# Nanobody substitutions at the surface of a prophage regulatory protein

A tyrosine on one of the target's helices is the landmark of this site, offering an aromatic ring for packing amid methionine, leucine and arginine side chains. The target is a prophage regulatory protein from Alphaproteobacteria, possibly a single domain of it, and the binder is a 125-residue nanobody. All structures and binding effects described here are inferred by computation, not observed.

Target sequence: MQILMKTPDVCAATGMKRPTLYEHMAKGLFPRPIKLGPKLATWPQAEVARMNAARIAGKDEEEIKALVVALTSERKNCV

Starting nanobody: QVQLVETGGGLVQAGGSLRLSCAASGRAFDLLIMAWFRQAPGTEREFVALIDSGGGTHYADSVKGRFVISRDNDKNMAYLQMNSLKSEDTAIYYCGADPFGGDYEYYSPSNVDYWGQGTQVTVSS

The two are predicted to dock like this:
């Protein structure tokens, strides 16, 4: 089961505060949200877990950007 | 980081109009909720209007029907068109930005991550 996480949950799970999360998204270092409505940003829990795992593994910036692209592309395969 | 600069303030007679602009620096402007707040002397900063990333708008009751918020994502700009101005609209107007949004029953200064320096609007009778 895939849970969609809201901003406070993502910040808690990643250790990032809101300005840092925003900057990472702007630089392609974190996936952009799925907007469930105009005011509701969410992220798949699996994507947050994958980003955490990559950071823990010490992946460099280019590897992180590639992961973000891959995760975003994989969203199209969900049923 | 986002930096915000307001322009367009000034002196205007009651019943008149004024258009405020907010220029945002930085990346990913399209993610931001853009908002206007105002503060009269001796009061707390109060919500005026917002426009979310999808173009949806919300207004304080005191300005509904008179003010129109808009955005231009190509220019990294948000605007507040203020019509039918009243003396009680006199305040410093602040542009604010919130990159994430949420389910807000109301919008307050605590929702805003980035602030401009403010621009004075004075409505004379």
């Amino acid at each position: 089961m895939q849970i969609l996480m809201k901003t406070p949950d993502v910040c808690a799970a990643t250790g990032m505060k809101r300005p840092t999360l925003y900057e990472h998204m702007a630089k392609g270092l974190f996936p952009r949200p799925i907007k469930l409505g105009p005011k509701l940003a969410t992220w798949p829990q699996a994507e947050v877990a994958r980003m955490n795992a990559a950071r823990i593994a010490g992946k460099d910036e280019e590897e992180i950007k590639a992961l973000v692209v891959a995760l975003t592309s994989e969203r199209k395969n969900c049923v | 980081q986002v930096q915000l600069v307001e322009t367009g303030g000034g002196l205007v007679q009651a019943g008149g109009s004024l258009r405020l602009s907010c220029a945002a620096s930085g990346r990913a402007f399209d993610l931001l909720i853009m908002a206007w707040f105002r503060q009269a002397p001796g009061t707390e900063r109060e919500f005026v209007a917002l426009i979310d990333s999808g173009g949806g708008t919300h207004y304080a009751d005191s300005v509904k029907g008179r003010f129109v918020i808009s955005r231009d994502n190509d220019k990294n700009m948000a605007y507040l068109q203020m019509n039918s101005l009243k003396s009680e609209d006199t305040a410093i107007y602040y542009c604010g930005a919130d990159p994430f949004g949420g389910d807000y029953e109301y919008y307050s200064p605590s929702n805003v991550d980035y602030w401009g320096q403010g621009t004075q609007v004075t409505v004379s009778s």

Numbering is sequential along each chain and follows no antibody scheme. Substitutions are always in the binder, and each mutant is made from and compared with the template, the best design so far.

Initially, the binder's CDR1 and CDR3 loops surround the tyrosine, target Tyr22, while CDR2 lies by target Lys35 and Pro38. Binder Asp30 forms a salt bridge with target Arg32, and binder Asp98 and Asp113 pair with target Arg18.

## 1. Ala28→Leu/Ser53→Trp

With Ala28→Leu/Ser53→Trp in place, the binder is predicted to outperform the template. In CDR1, leucine keeps alanine's contacts with target Tyr22 and Ala26 and extends to Met25 and Arg32. In CDR2, tryptophan trades serine's hydrogen bond to target Lys35 for packing against Lys35, Pro38, Lys39, Leu40 and Ala41. Binder Asp30 also gains a salt bridge and a backbone hydrogen bond to that Lys35. Both larger side chains plausibly bury more nonpolar surface, and the mutant becomes the template.

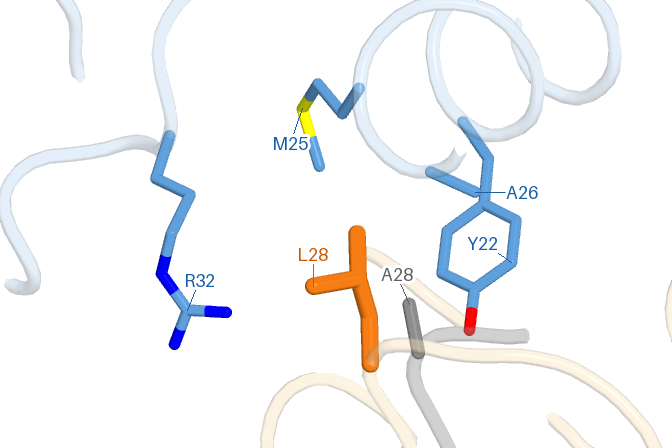
Ala28→Leu beside target Tyr22, Met25, Ala26 and Arg32, with the old side chain gray, the new one orange and target residues blue. In every panel, a dashed line is a polar contact in that particular model; some don't hold up in repeat predictions, and the text doesn't count them.

## 2. Asp30→Tyr/Ile33→Val/Phe100→Trp

In the Asp30→Tyr/Ile33→Val/Phe100→Trp variant, the binder's predicted hold on the target is much weaker. No reliable complex emerges, so explanations rest on the template. Tyrosine cannot reproduce Asp30's salt bridges, and valine shortens a side chain touching target Lys39. Tryptophan may crowd the largely hydrophobic patch that Phe100 occupies among target Thr7, Leu21, Met25 and Trp43.

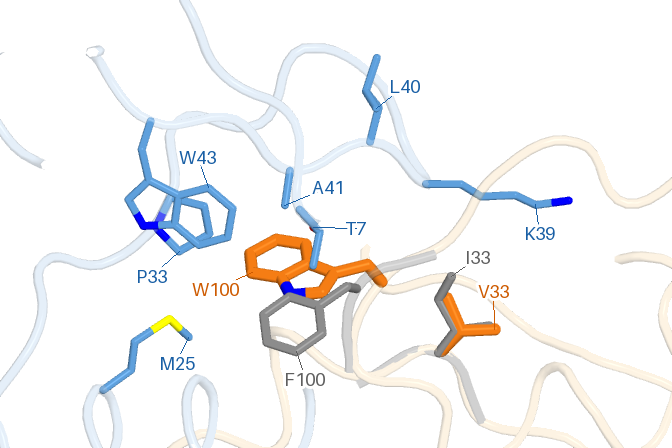
Phe100→Trp and Ile33→Val, laid onto the template's pose, near target Thr7, Met25, Lys39 and Trp43.

## 3. Trp53→Ser/Tyr106→Asp

Trp53→Ser/Tyr106→Asp may render the binder less potent than the template in predicted binding. Serine replaces the ring's broad packing with a hydrogen bond to the backbone of target Pro38, and binder Asp30 loses its bonds to target Lys35. Position 106 has no persistent target contact in either form, making the missing tryptophan the likelier cause.

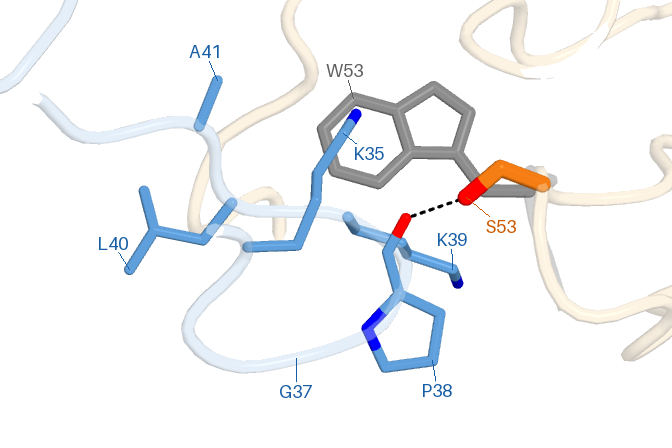
Trp53→Ser beside target Lys35 and the stretch from Gly37 to Ala41.

## 4. Arg27→Asn/Phe100→Leu

With Arg27→Asn/Phe100→Leu in place, the modelled binder outperforms the template. Asparagine gives up arginine's hydrogen bonds to target Tyr22 and Ala26 and only grazes the surface. In CDR3, leucine retains phenylalanine's contacts with target Thr7, Arg18, Leu21, Met25 and Trp43 but leaves Tyr22, which binder Leu31 now touches. The patch apparently does not require an aromatic ring, although the contacts do not clearly explain the gain. Both substitutions are carried forward.

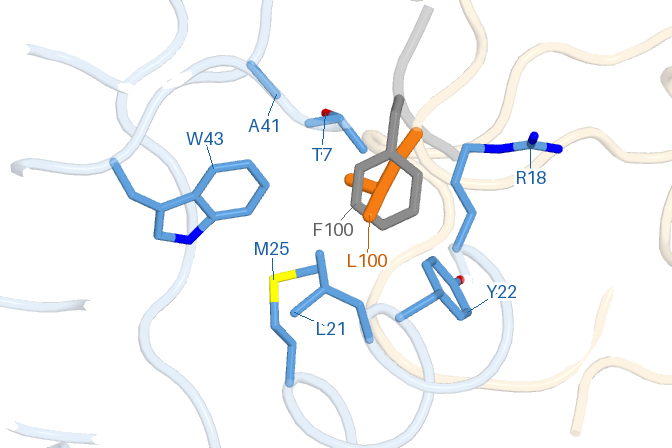
Phe100→Leu among target Thr7, Arg18, Leu21, Tyr22, Met25 and Trp43.

## 5. Leu100→Ile/Tyr114→Leu

In the Leu100→Ile/Tyr114→Leu variant, the computed hold on the target is weaker. Isoleucine stays in the patch, exchanging target Arg18 for Tyr22, while binder Leu31 loses its Tyr22 contact. Removing Tyr114 eliminates a hydrogen bond to target Glu23. Either that loss or isoleucine's branching near the backbone could be responsible.

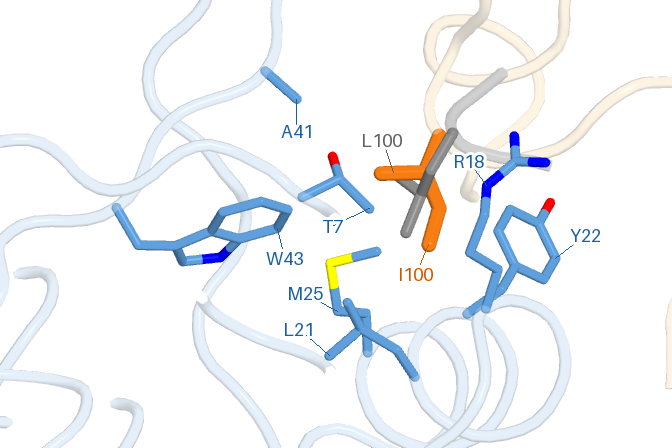
Leu100→Ile among target Thr7, Arg18, Leu21, Tyr22, Met25 and Trp43.

## 6. Phe29→Leu/Asp103→Leu/Asp113→Asn

Phe29→Leu/Asp103→Leu/Asp113→Asn is expected to render the binder far less potent. The model cannot place it dependably on the target. In the template, Phe29 and Asp103 make only marginal contact, whereas Asp113 pairs with target Arg18 and rests against Pro19. Neutralizing that salt bridge is a plausible cause, though the other substitutions could disturb loop shape.

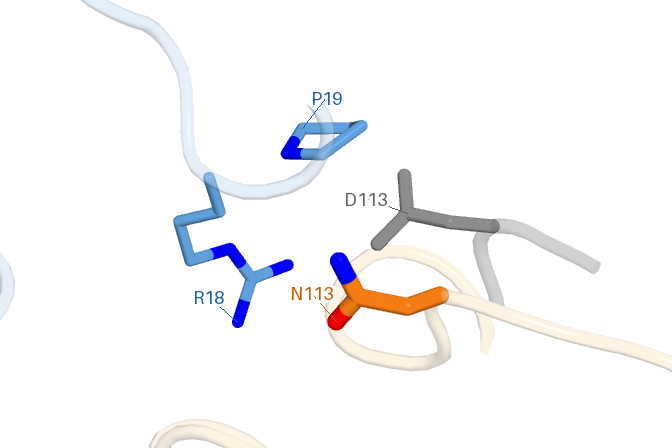
Asp113→Asn near target Arg18 and Pro19.

## 7. Leu28→Arg/Asp98→Glu

With Leu28→Arg/Asp98→Glu in place, the binder is predicted to underperform the template by a wide margin. Its orientation is unresolved. Arginine would bring positive charge to a mostly nonpolar contact beside target Arg32. Glutamate keeps Asp98's charge, but its extra length may misalign the salt bridge with target Arg18.

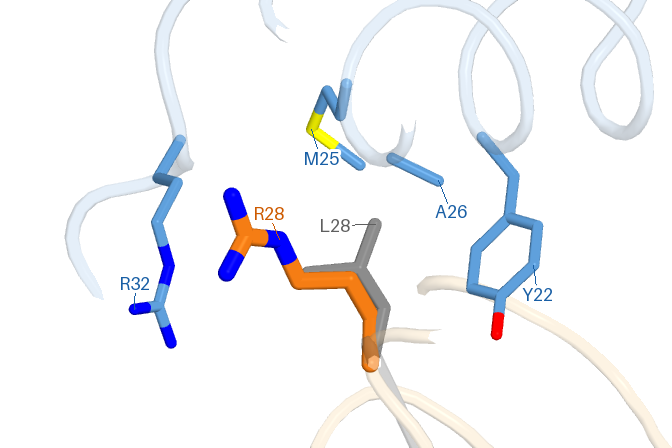
Leu28→Arg near target Tyr22, Met25, Ala26 and Arg32.

## 8. Leu28→Val/Leu32→Tyr/Trp53→Phe

In the Leu28→Val/Leu32→Tyr/Trp53→Phe variant, the modelled hold is much weaker. No credible arrangement is found, even though all three side chains remain largely hydrophobic. Valine and phenylalanine may cover less of the target than their predecessors, while tyrosine may be too bulky where binder Leu32 meets target Tyr22.

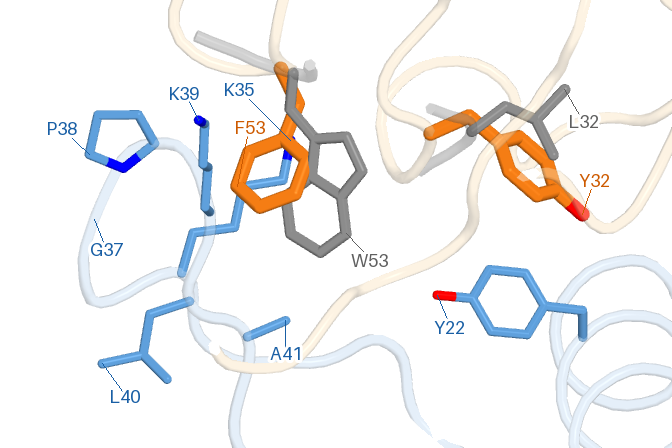
Trp53→Phe and Leu32→Tyr near target Tyr22, Lys35, Pro38 and Leu40.

## 9. Leu28→Gly/Leu31→Asn

Leu28→Gly/Leu31→Asn may render the binder far less potent, according to the prediction. The binding geometry becomes uncertain. Both template leucines lie against target Tyr22 and Met25, and Leu31 also reaches target Pro33 and Lys35. Deleting one side chain and making the other polar probably strips CDR1 of much of its hydrophobic face.

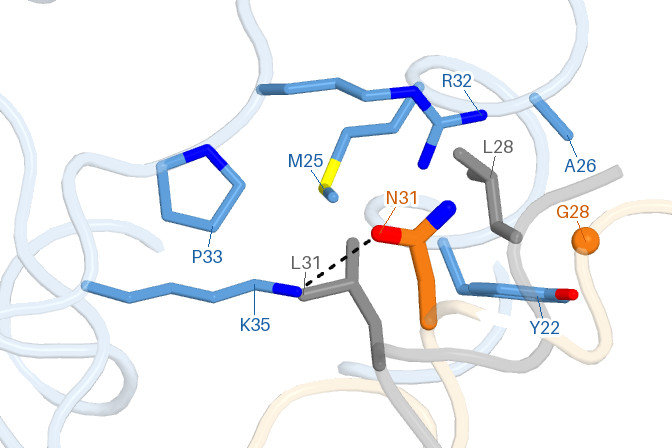
Leu31→Asn and Leu28→Gly near target Tyr22, Met25, Arg32 and Pro33.

## 10. Gly54→Ser/Gly101→Tyr

With Gly54→Ser/Gly101→Tyr in place, the binder roughly matches the template in predicted binding. Serine meets target Pro38 and tyrosine meets target Lys39, residues the glycines only brush. Binder Leu100 adds a backbone hydrogen bond to target Thr7. Both positions seem to have room for a side chain, but the added contacts bring no clear benefit, and the template is retained.

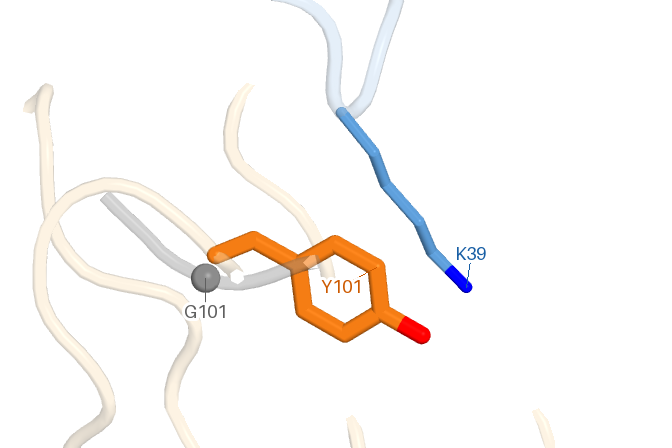
Gly101→Tyr beside target Lys39.

## 11. Leu28→Ala/Trp53→Ser

In the Leu28→Ala/Trp53→Ser variant, the expected hold is weaker. Restoring these starting residues removes position 28's contacts with target Met25 and Arg32, along with the tryptophan's packing. Serine hydrogen-bonds to target Lys35 and the Pro38 backbone, but binder Asp30 loses its Lys35 salt bridge. These polar contacts seem a poor exchange for buried surface.

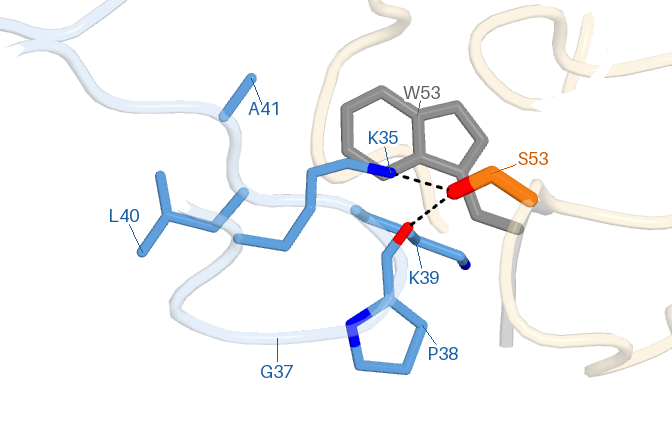
Trp53→Ser beside target Lys35, Pro38, Lys39, Leu40 and Ala41.

## 12. Gly54→Asp/Pro99→Phe/Val112→Ile

Gly54→Asp/Pro99→Phe/Val112→Ile may render the binder more potent in predicted binding. Phenylalanine preserves proline's backbone hydrogen bond to target Arg18 and extends its packing from Tyr22 to Leu21 and Met25. Asp54 rests on target Pro38, where nearby lysines may suit its charge, and position 112 still has no lasting contact.

The neighbors adjust: binder Leu100 reaches target Ala41, binder Leu31 leaves target Tyr22 and Met25, and binder Leu28 loses its backbone hydrogen bond. The new ring is an attractive explanation, although its effect is not isolated. All three substitutions enter the template.

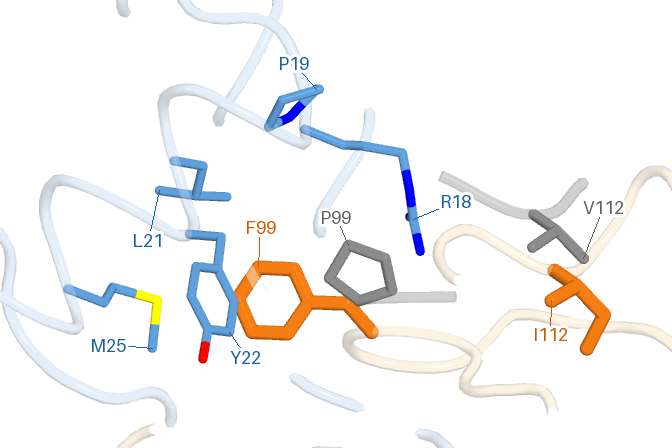
Pro99→Phe and Val112→Ile, shown with target Arg18, Pro19, Leu21, Tyr22 and Met25.

## 13. Leu28→Val/Asp30→Asn

With Leu28→Val/Asp30→Asn in place, the binder is computed to fall far below the template. It has no well-defined position on the target. Valine has less reach toward target Tyr22, Met25 and Ala26. Asparagine resembles aspartate in shape but lacks the charge needed for salt bridges with target Arg32 and Lys35.

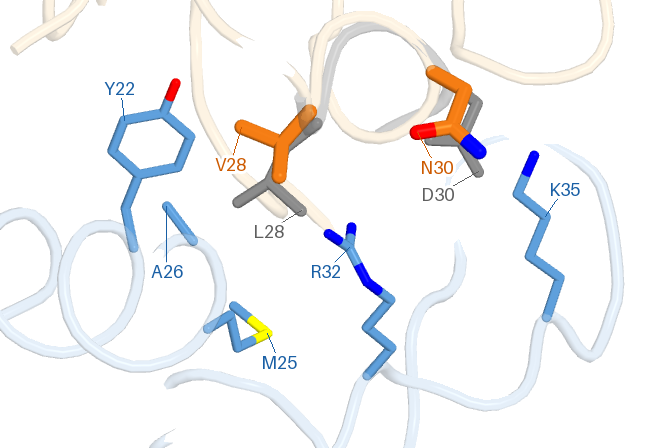
Leu28→Val and Asp30→Asn near target Tyr22, Met25, Arg32 and Lys35.

## 14. Asp30→Ile/Ile33→Leu

In the Asp30→Ile/Ile33→Leu variant, the predicted hold is much weaker. The binder docks differently, with Ile30 against target Ala26 and Leu33 lacking the former contact with target Lys39. The lost salt bridges at position 30 may have helped set the original orientation.

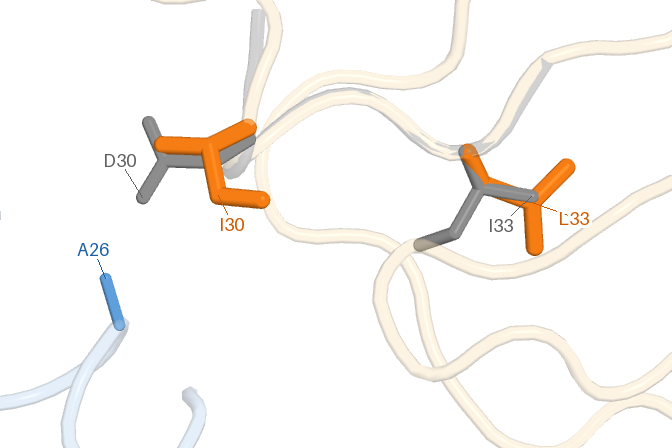
Asp30→Ile and Ile33→Leu, with the template laid onto the new pose and target Ala26 drawn.

## 15. Asp30→Asn/Leu31→His

Asp30→Asn/Leu31→His is predicted to render the binder far less potent. No trustworthy complex is obtained. Position 30 again loses its charge, and a polar ring replaces the leucine lying against target Arg32 and Pro33. Every Asp30 replacement so far accompanies a large loss, though always alongside other substitutions.

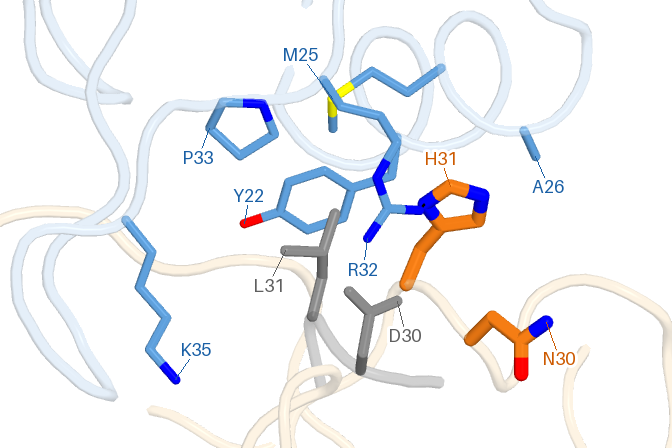
Leu31→His and Asp30→Asn near target Met25, Arg32, Pro33 and Lys35.

## 16. Asn27→Arg/Trp53→Thr/Phe99→Pro

With Asn27→Arg/Trp53→Thr/Phe99→Pro in place, the modelled binder greatly underperforms the template. Threonine hydrogen-bonds to target Lys35 and Pro38 but lacks tryptophan's packing, and binder Asp30 again loses its bonds to that lysine. Proline gives up target Leu21 and Met25. Binder Arg27, Leu28 and Leu31 recover contacts with target Tyr22, which apparently cannot offset the removal of both rings.

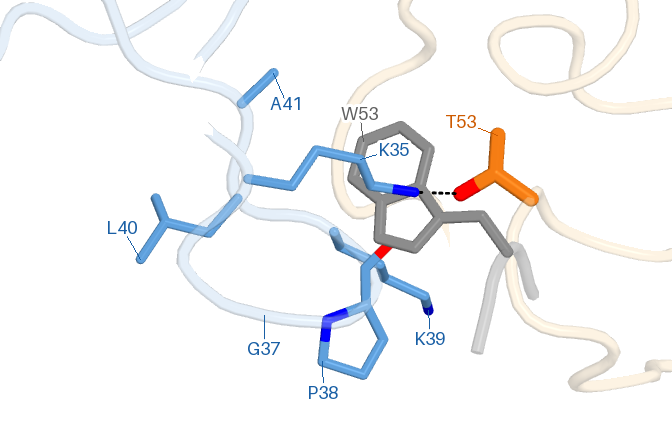
Trp53→Thr beside target Lys35 and the stretch from Gly37 to Ala41.

## 17. Asp54→Glu/Leu100→Met

In the Asp54→Glu/Leu100→Met variant, the computed hold is weaker. Glutamate keeps the contact with target Pro38. Methionine retains target Ala41 and Trp43 and gains Met25 and Pro33, but leaves Thr7. The contacts offer no clear explanation, though both longer, more flexible side chains may be costlier to immobilize.

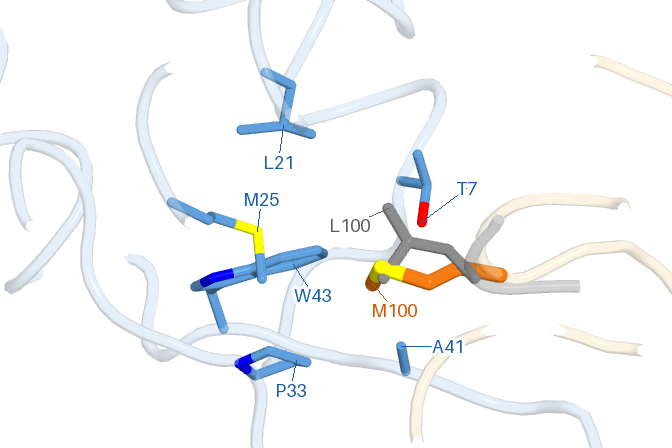
Leu100→Met among target Thr7, Met25, Pro33, Ala41 and Trp43.

## 18. Leu31→Tyr/Phe99→Asn

Leu31→Tyr/Phe99→Asn may render the binder far less potent in the model. Its placement cannot be established. Small, polar asparagine is a poor stand-in for the ring against target Leu21, Tyr22 and Met25, and tyrosine may not fit beside target Arg32 and Pro33.

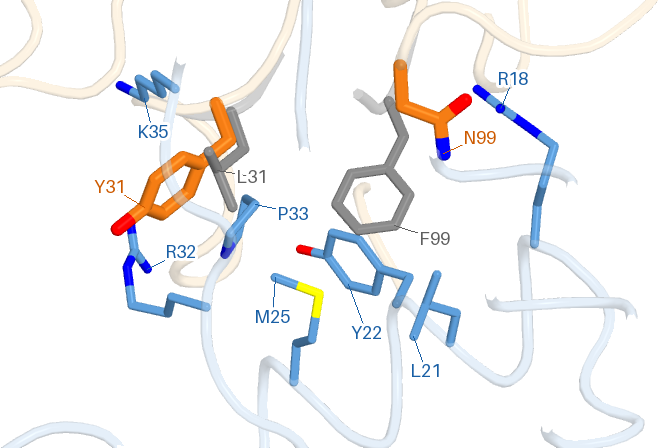
Phe99→Asn and Leu31→Tyr, laid onto the template's pose, near target Leu21, Tyr22, Met25, Arg32 and Pro33.

## 19. Ile33→Leu/Asp98→Gln

With Ile33→Leu/Asp98→Gln in place, the binder is expected to underperform the template. Leucine preserves the contact with target Lys39, although binder Asp52 loses its own. Neutral glutamine only skims target Arg18, so the missing salt bridge is the more likely cause.

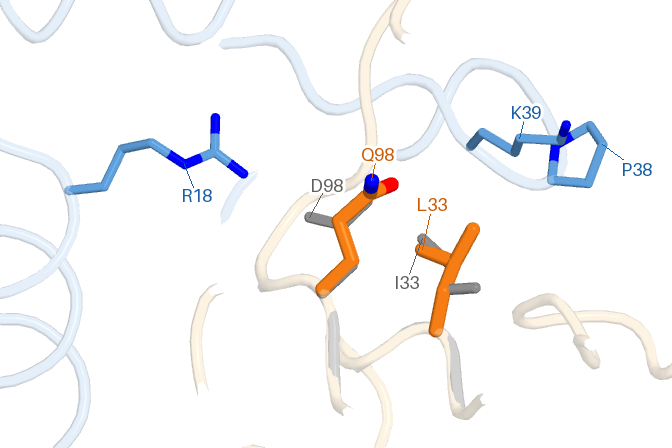
Ile33→Leu and Asp98→Gln near target Arg18, Pro38 and Lys39.

## The final design and what the target wants

The best design is mutant 12, which carries Arg27→Asn/Ala28→Leu/Ser53→Trp/Gly54→Asp/Pro99→Phe/Phe100→Leu/Val112→Ile. It is predicted to bind far better than the starting nanobody, with a moderately confident modelled interface.

Final nanobody: QVQLVETGGGLVQAGGSLRLSCAASGNLFDLLIMAWFRQAPGTEREFVALIDWDGGTHYADSVKGRFVISRDNDKNMAYLQMNSLKSEDTAIYYCGADFLGGDYEYYSPSNIDYWGQGTQVTVSS

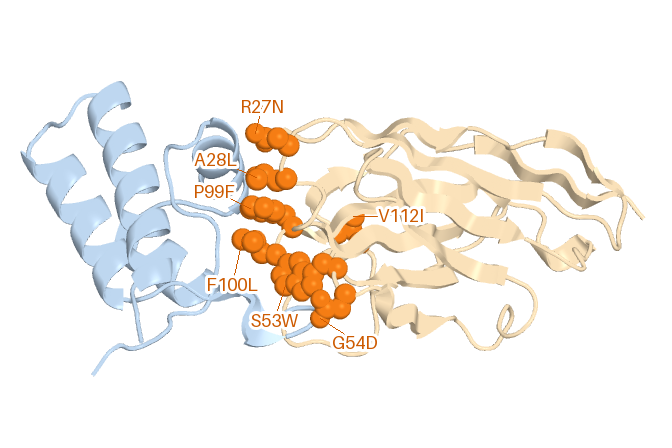
The final complex, with the target pale blue, the binder pale orange and side chains that differ from the start as orange spheres.

The predictions favor well-fitted hydrophobic side chains across all three binder loops. Leu28 and Phe99 cover the target helix around Tyr22 and Met25, Leu31 lies by target Arg32 and Pro33, and Leu100 sits against target Thr7, Ala41 and Trp43. At binder position 53, they favor tryptophan's broad ring over target Lys35 and Pro38 through Ala41.

They also favor acidic partners for the target's basic residues: binder Asp30 for Arg32 and Lys35, and binder Asp98 and Asp113 for Arg18. Because every mutant combines substitutions, these individual preferences remain inferences.

The changes to avoid, on these predictions, are neutralizing those aspartates, shrinking positions 28, 53 or 99, and placing polar or charged groups at 28 or 31. Added bulk is no general remedy, since mutants with larger rings at binder positions 31, 32 or 100 fare much worse, and extra contacts at positions 54 and 101 need not improve predicted binding.